The surface this antibody Fv covers is largely helical and rich in lysine and glutamate, with a few hydrophobic side chains and an adjoining loop. It belongs to an archaeal ArsR family transcriptional regulator. All structures and binding effects here are computed predictions, not measurements.

Target sequence: MKTLSDEEAEKFIMNILREKGKMKTGDVEKEMEKLGAKCPDESVRFLSMLRMKNKIKGKLSVEDKGWMWWI

Starting design: VH: EVQLVESGGGLVKPGGSLRLSCAASGFTFSDAHMNWVRQAPGKGLEWVGRIRKKLDGYPTDYAAPVKGRFTISRDDSKNTLYLQMNSLKSEDTAVYYCTTLISSSSSGQNNIYWGQGTLVTVSS VL: QSVLTQPPSVSGAPGQRVTISCTGSSSNSGDDLFVYWYQQLPGTAPKLIIYGDIIRPSGVPDRFSASKSGPSASLAITGLQAEDEADYYCQSYDDLDSPQKVFGTGTKVTVL

Structure prediction before any mutation:
Amino acid sequence: MKTLSDEEAEKFIMNILREKGKMKTGDVEKEMEKLGAKCPDESVRFLSMLRMKNKIKGKLSVEDKGWMWWI
Amino acid sequence: EVQLVESGGGLVKPGGSLRLSCAASGFTFSDAHMNWVRQAPGKGLEWVGRIRKKLDGYPTDYAAPVKGRFTISRDDSKNTLYLQMNSLKSEDTAVYYCTTLISSSSSGQNNIYWGQGTLVTVSS
Amino acid sequence: QSVLTQPPSVSGAPGQRVTISCTGSSSNSGDDLFVYWYQQLPGTAPKLIIYGDIIRPSGVPDRFSASKSGPSASLAITGLQAEDEADYYCQSYDDLDSPQKVFGTGTKVTVL
Repeated sequence: MKTLSDEEAEKFIMNILREKGKMKTGDVEKEMEKLGAKCPDESVRFLSMLRMKNKIKGKLSVEDKGWMWWI
Repeated sequence: EVQLVESGGGLVKPGGSLRLSCAASGFTFSDAHMNWVRQAPGKGLEWVGRIRKKLDGYPTDYAAPVKGRFTISRDDSKNTLYLQMNSLKSEDTAVYYCTTLISSSSSGQNNIYWGQGTLVTVSS
Repeated sequence: QSVLTQPPSVSGAPGQRVTISCTGSSSNSGDDLFVYWYQQLPGTAPKLIIYGDIIRPSGVPDRFSASKSGPSASLAITGLQAEDEADYYCQSYDDLDSPQKVFGTGTKVTVL
């Protein structure tokens, strides 16, 4: 398990969403672990940062009880 | 163990049609985006297209050279990916691979898995 | 369309180090690229050997490593062995949010 840098975490998250499709915050964390990687901080920090950069979309879903993320 | 097995390749004349299949096992097929990649004899790898997973509603994307001629579909109940190829040209001659980024049921780690490939020869 | 350019061939003696470059065209975003490296042994399907510059799948020896410098990615093989003789491909994407995968032109590694 390798802890990523901030820059690497953004790249891995973009890759996960590109290759795996829309998912919840917790699912991004699980997919990162399956890739042998770990964010250096809470994954939501990087997801929010990517959303502010307009690289991904995010929406709070009442039905799923959390944020959904996608490209 | 993840397995992808392509079938349906063969010899076909220009303008003809052919349907390829990719049988999948060892992972939850409905959770995976699926890709077709081809390799002309003695040449490099070329992405053909992708079909997205069930949760995403199965959208498809195609490389420019095949758009309008090839159709990717899937049957999640049969764990099978398909490539319908119409209006075939000699430049479509290649080994066709199905491929996916997924975790195996046994390891839980992601990898990119490839089938063995199936040869399509388009020749008059 | 994006192109990832690799040298057609590289060679080295057993035990030596070889490197393979993978350079994007103007339509690739060099700083944000996520790169996969594949090994294709003769007569077989490609096999993933490293991705994201730093992750090797289980079973890939640590003598395979990757790095990135500006618009270029690089694969290094140290301690070169006869079984490393194969074709090697990099792969990235046409754009940051594109589904289109772009493969490098391929490099044949020859072990002398």

Binder residues are marked HC (heavy chain) or LC (light chain), and unmarked residues are the target's. Numbering is sequential along each chain.

Q: HC L55, in CDR-H2, rests against K22. What does HC L55→D do?

A: Predicted binding is weaker than for the starting design. The aspartate finds no lasting partner, and HC H33 shifts its hydrogen bond from the backbone of G21 to that of E19. Leucine's packing seems worth more here than a charge opposite to lysine's.

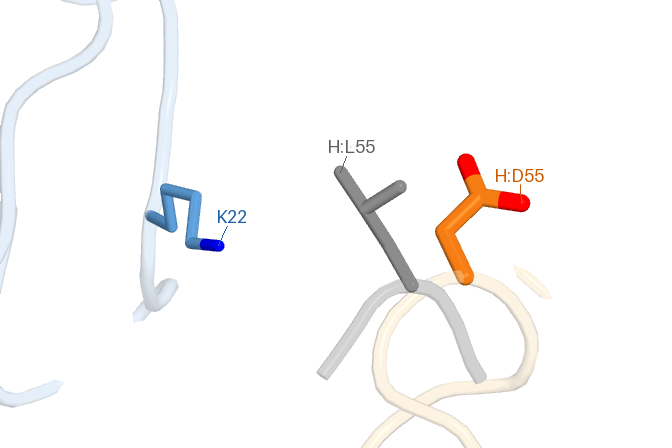
HC L55→D beside K22, with the old side chain gray, the new one orange and target residues blue. The close-ups each come from a single predicted structure, whose polar contacts are dashed; some don't hold up in repeat predictions, and the text doesn't count them.

Q: HC G108, in CDR-H3, only grazes K34. How does HC G108→Y fare?

A: It is disfavored by the calculation. Tyrosine makes no stable contact, and although contacts appear elsewhere, HC N110 lets go of E31 and K34. The ring may rearrange the loop.

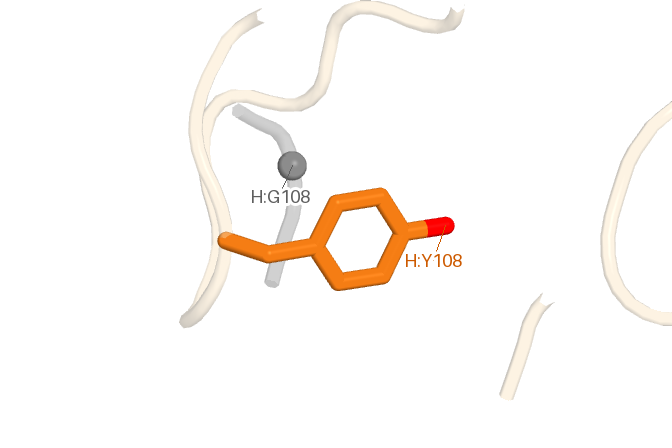
HC G108→Y, with the earlier binder superimposed on the new pose.

Q: HC D56, in CDR-H2, lightly brushes G21 and K22. What follows from HC D56→Y?

A: A large predicted loss. The variant cannot be placed reliably on the target, so there are no contacts to explain it.

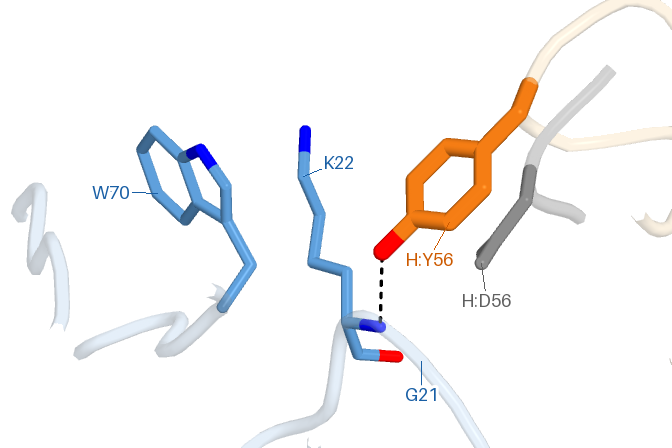
HC D56→Y with G21, K22 and W70.

Q: What if the leucine lying against K22 becomes aromatic, as HC L55→Y?

A: The variant is inferior by the score. Tyrosine keeps the K22 contact and also reaches M68, so touching more is no guarantee. Taken with the aspartate result, this suggests a preference for a moderate aliphatic side chain.

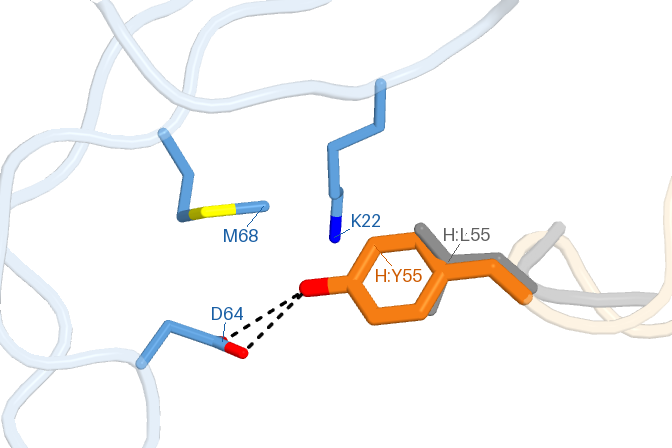
HC L55→Y with K22, D64 and M68.

Q: HC S103, in CDR-H3, sits against K34. What comes of HC S103→Y?

A: Predicted binding is much weaker. Tyrosine still meets K34, while HC H33 loses its hydrogen bond to the G21 backbone. Bulk may disturb the fit, though the contacts hardly explain so large an effect.

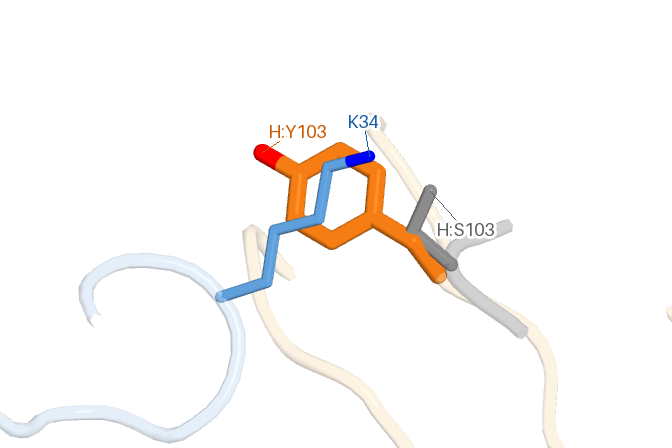
HC S103→Y beside K34.

Q: HC G108→E puts an acid in place of the glycine at the edge of K34. Does it matter?

A: The prediction is essentially unchanged, and the starting design stays. Glutamate skims K34 just as glycine does, forming no salt bridge.

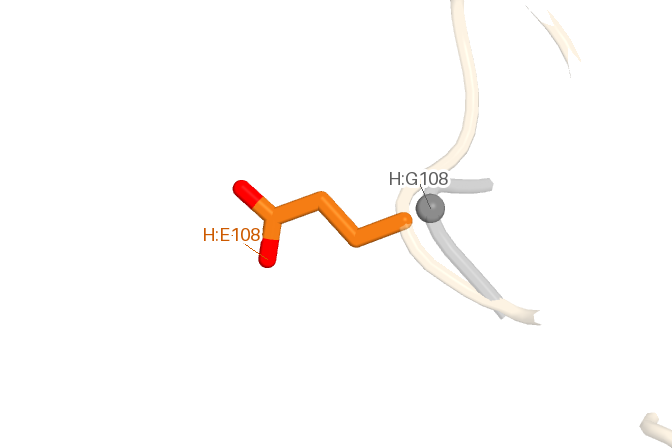
A close view of HC G108→E.

Q: HC R50, in CDR-H2, hydrogen-bonds to the backbone of R18. What happens with HC R50→V?

A: The mutation is computed to be unfavorable. Valine is short, has no side-chain donor and makes no lasting contact, so the missing bond is the likely cost.

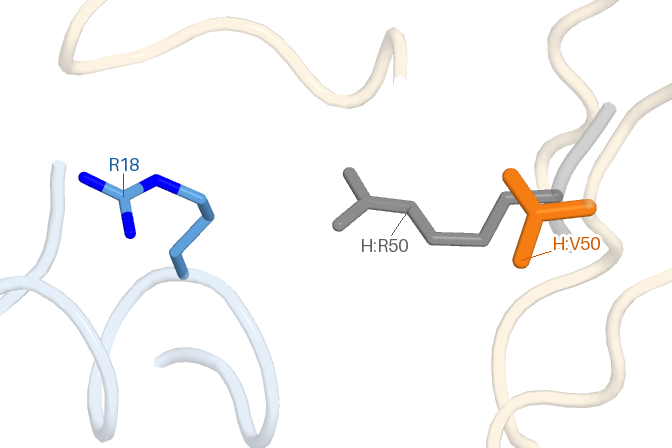
HC R50→V beside R18.

Q: LC G52, in CDR-L2, has only a glancing contact with F12. What does LC G52→D bring?

A: A predicted gain, making this the best design so far. The aspartate hydrogen-bonds to N15, whose amide suits a carboxylate. Elsewhere, HC R52 bonds to the I71 backbone, HC D56 settles against K22 and HC S103 trades K34 for a bond to K20, while HC H33 loses its packing on E19 and K20. The benefit may come from this wider adjustment as much as from the new bond.

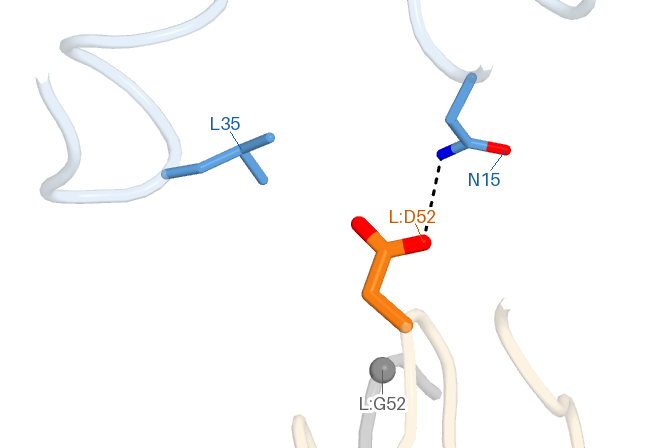
LC G52→D with N15 and L35, the earlier binder superimposed on the new pose.

Q: With LC G52→D carried forward, HC S103 hydrogen-bonds to K20. How does HC S103→D compare?

A: It is superior by the score, and the best design so far now carries both mutations. The aspartate forms a salt bridge with K34, so a small acid seems to suit this spot where a ring does not. HC H33 regains K20, HC N110 bonds to E31 and LC I55 meets L35, although the LC D52 bond to N15 and a salt bridge from LC D53 to K11 disappear.

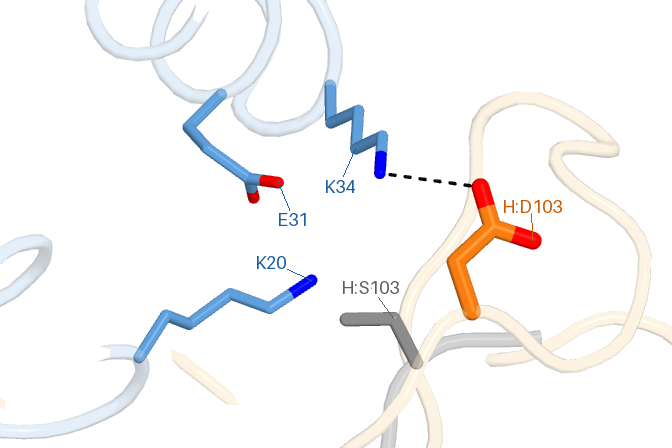
HC S103→D with K20, E31 and K34.

Q: HC L101, in CDR-H3, lies across E19 and K20. What is the effect of HC L101→T?

A: It is strongly disfavored by the calculation. Threonine hydrogen-bonds to E19 but gives up the packing, and LC I55 and LC D95 lose their contacts with L35 and R18, respectively. Charged side chains have nonpolar stems, which leucine probably covers better.

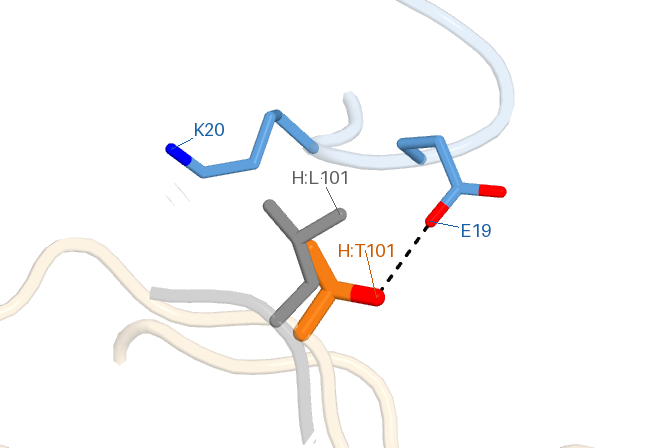
HC L101→T with E19 and K20.

Q: LC S98, in CDR-L3, scarcely reaches R18. Where does LC S98→L lead?

A: To a large predicted loss. Leucine finds no steady partner. The LC D52 bond to N15 returns, but the backbones of LC D95 and LC L96 release R18, and HC R52 releases I71. Serine may help shape the loop that holds R18.

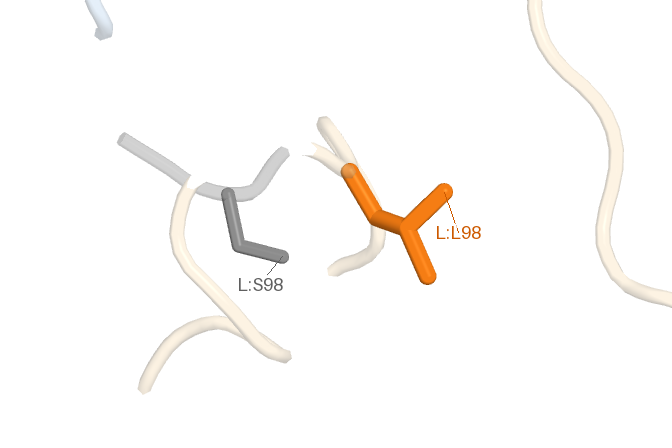
A close view of LC S98→L.

Q: And if the same serine near R18 becomes an acid, as LC S98→D?

A: Predicted binding is again much weaker. No salt bridge forms, and the bonds from LC D95 to R18 and HC R52 to I71 vanish. Similar losses from such different side chains support a structural role for serine.

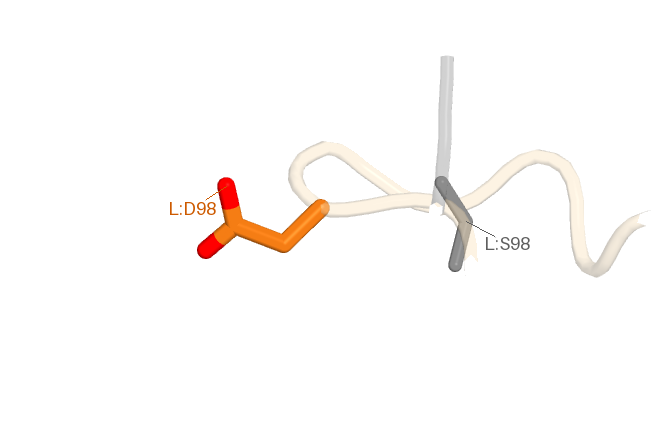
LC S98→D, with the earlier binder superimposed on the new pose.

Q: HC N110, in CDR-H3, hydrogen-bonds to K20 and E31. What does HC N110→E do?

A: It is computed to be highly unfavorable. Both the glutamate and HC D103 form salt bridges with K20, but both also sit near the negative E31, and several HC contacts with K20 and K22 are lost. A neutral amide can serve lysine and glutamate together, whereas an acid probably pays in repulsion.

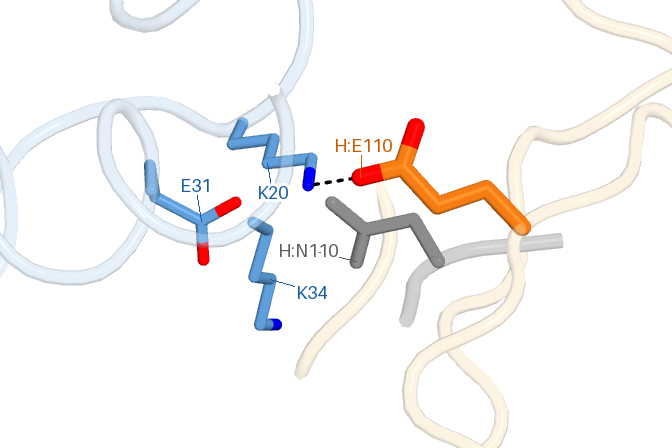
HC N110→E with K20, E31 and K34.

Q: HC D56 now nestles against G21 and K22 and bonds to the K22 backbone. How does HC D56→Y fare in this setting?

A: It is far inferior by the score. Once more no reliable pose emerges, leaving the cause uncertain.

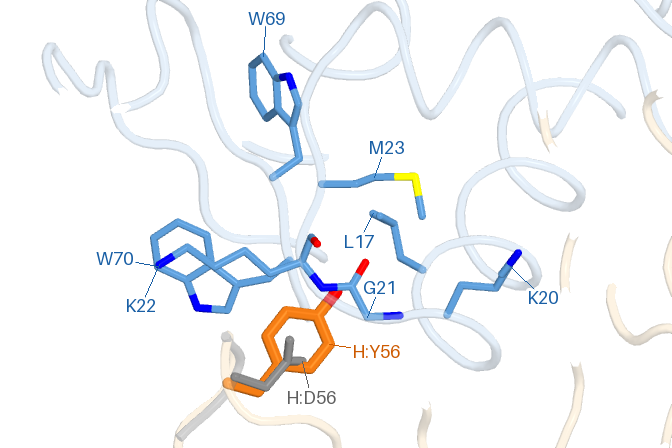
HC D56→Y superimposed on the earlier design's pose, with residues including G21, K22 and W70.

Q: What about HC D56→F, a ring without the hydroxyl, at the same contact with G21 and K22?

A: This too is a large predicted loss, with no trustworthy pose. The trouble presumably lies in aromatic bulk or removal of the carboxylate.

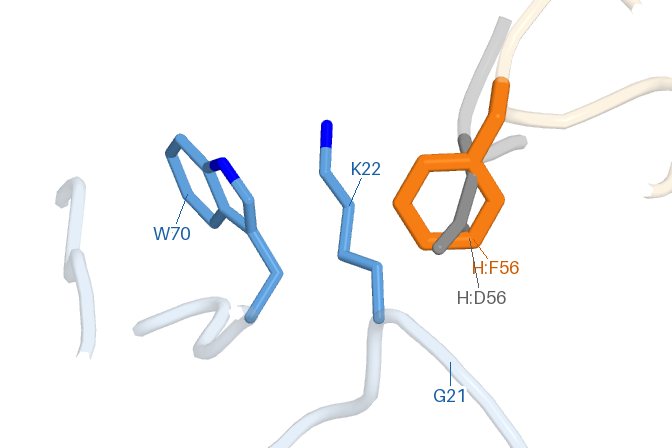
HC D56→F with G21, K22 and W70.

Q: HC D56→E lengthens the acid that meets G21 and K22. What results?

A: The calculation rates it about level, and aspartate stays. Glutamate keeps the same packing and backbone bond, suggesting that the carboxylate matters more than its exact reach.

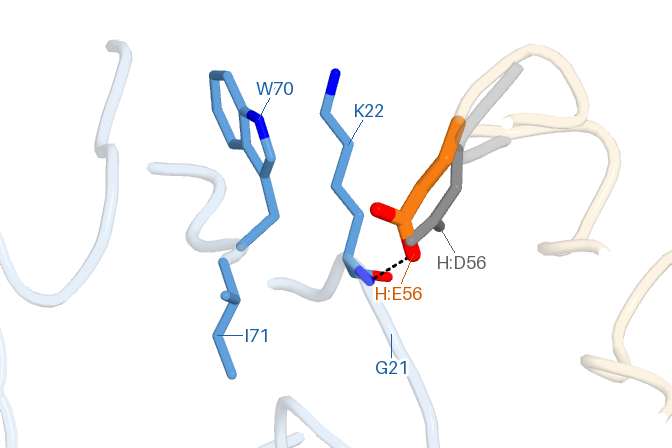
HC D56→E with G21, K22, W70 and I71.

Q: LC D32, in CDR-L1, leans on K11 and forms a salt bridge with it. What follows from LC D32→L?

A: Predicted binding is far weaker. Leucine holds no target residue, and although LC D52 regains N15, the bonds from HC N110 to E31 and LC D95 to R18 go. The charge pair likely anchors this edge of the interface.

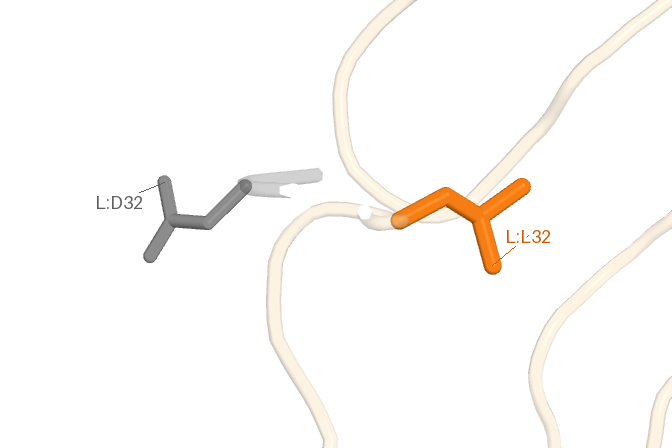
LC D32→L, with the earlier binder superimposed on the new pose.

The best design overall combines LC G52→D and HC S103→D. Its predicted binding is much stronger than the starting design's, and its interface is modelled with confidence.

Final design: VH: EVQLVESGGGLVKPGGSLRLSCAASGFTFSDAHMNWVRQAPGKGLEWVGRIRKKLDGYPTDYAAPVKGRFTISRDDSKNTLYLQMNSLKSEDTAVYYCTTLIDSSSSGQNNIYWGQGTLVTVSS VL: QSVLTQPPSVSGAPGQRVTISCTGSSSNSGDDLFVYWYQQLPGTAPKLIIYDDIIRPSGVPDRFSASKSGPSASLAITGLQAEDEADYYCQSYDDLDSPQKVFGTGTKVTVL

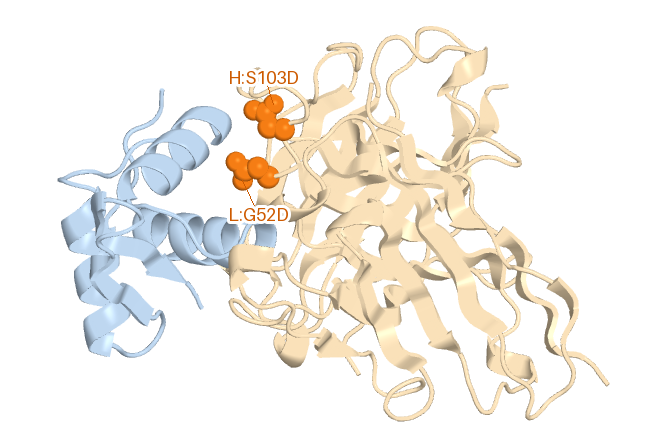
The final complex, with the target pale blue, the binder pale orange and the mutated side chains as orange spheres.

Against this target, the predictions favor acids in particular places: HC D103 at K34, LC D32 at K11, and aspartate or glutamate at HC position 56 by the K22 backbone. LC D52 is favored too, though it keeps no steady contact in the final model. Leucine suits HC positions 55 and 101, against K22 and across E19 and K20, while neutral HC N110 suits the mixed charges of K20 and E31.

The modelled interface also rests on HC R50, HC R52 and HC K53 bonding to target backbone, on the rings of LC F34, LC Y36 and LC Y93 along F12, N15, R18 and E19, and on the CDR-L3 backbone holding R18. The calculations argue against aromatics at HC positions 55, 56, 103 and 108, an acid at HC position 110, trading either leucine for a small polar residue, and giving up HC R50, LC D32 or LC S98.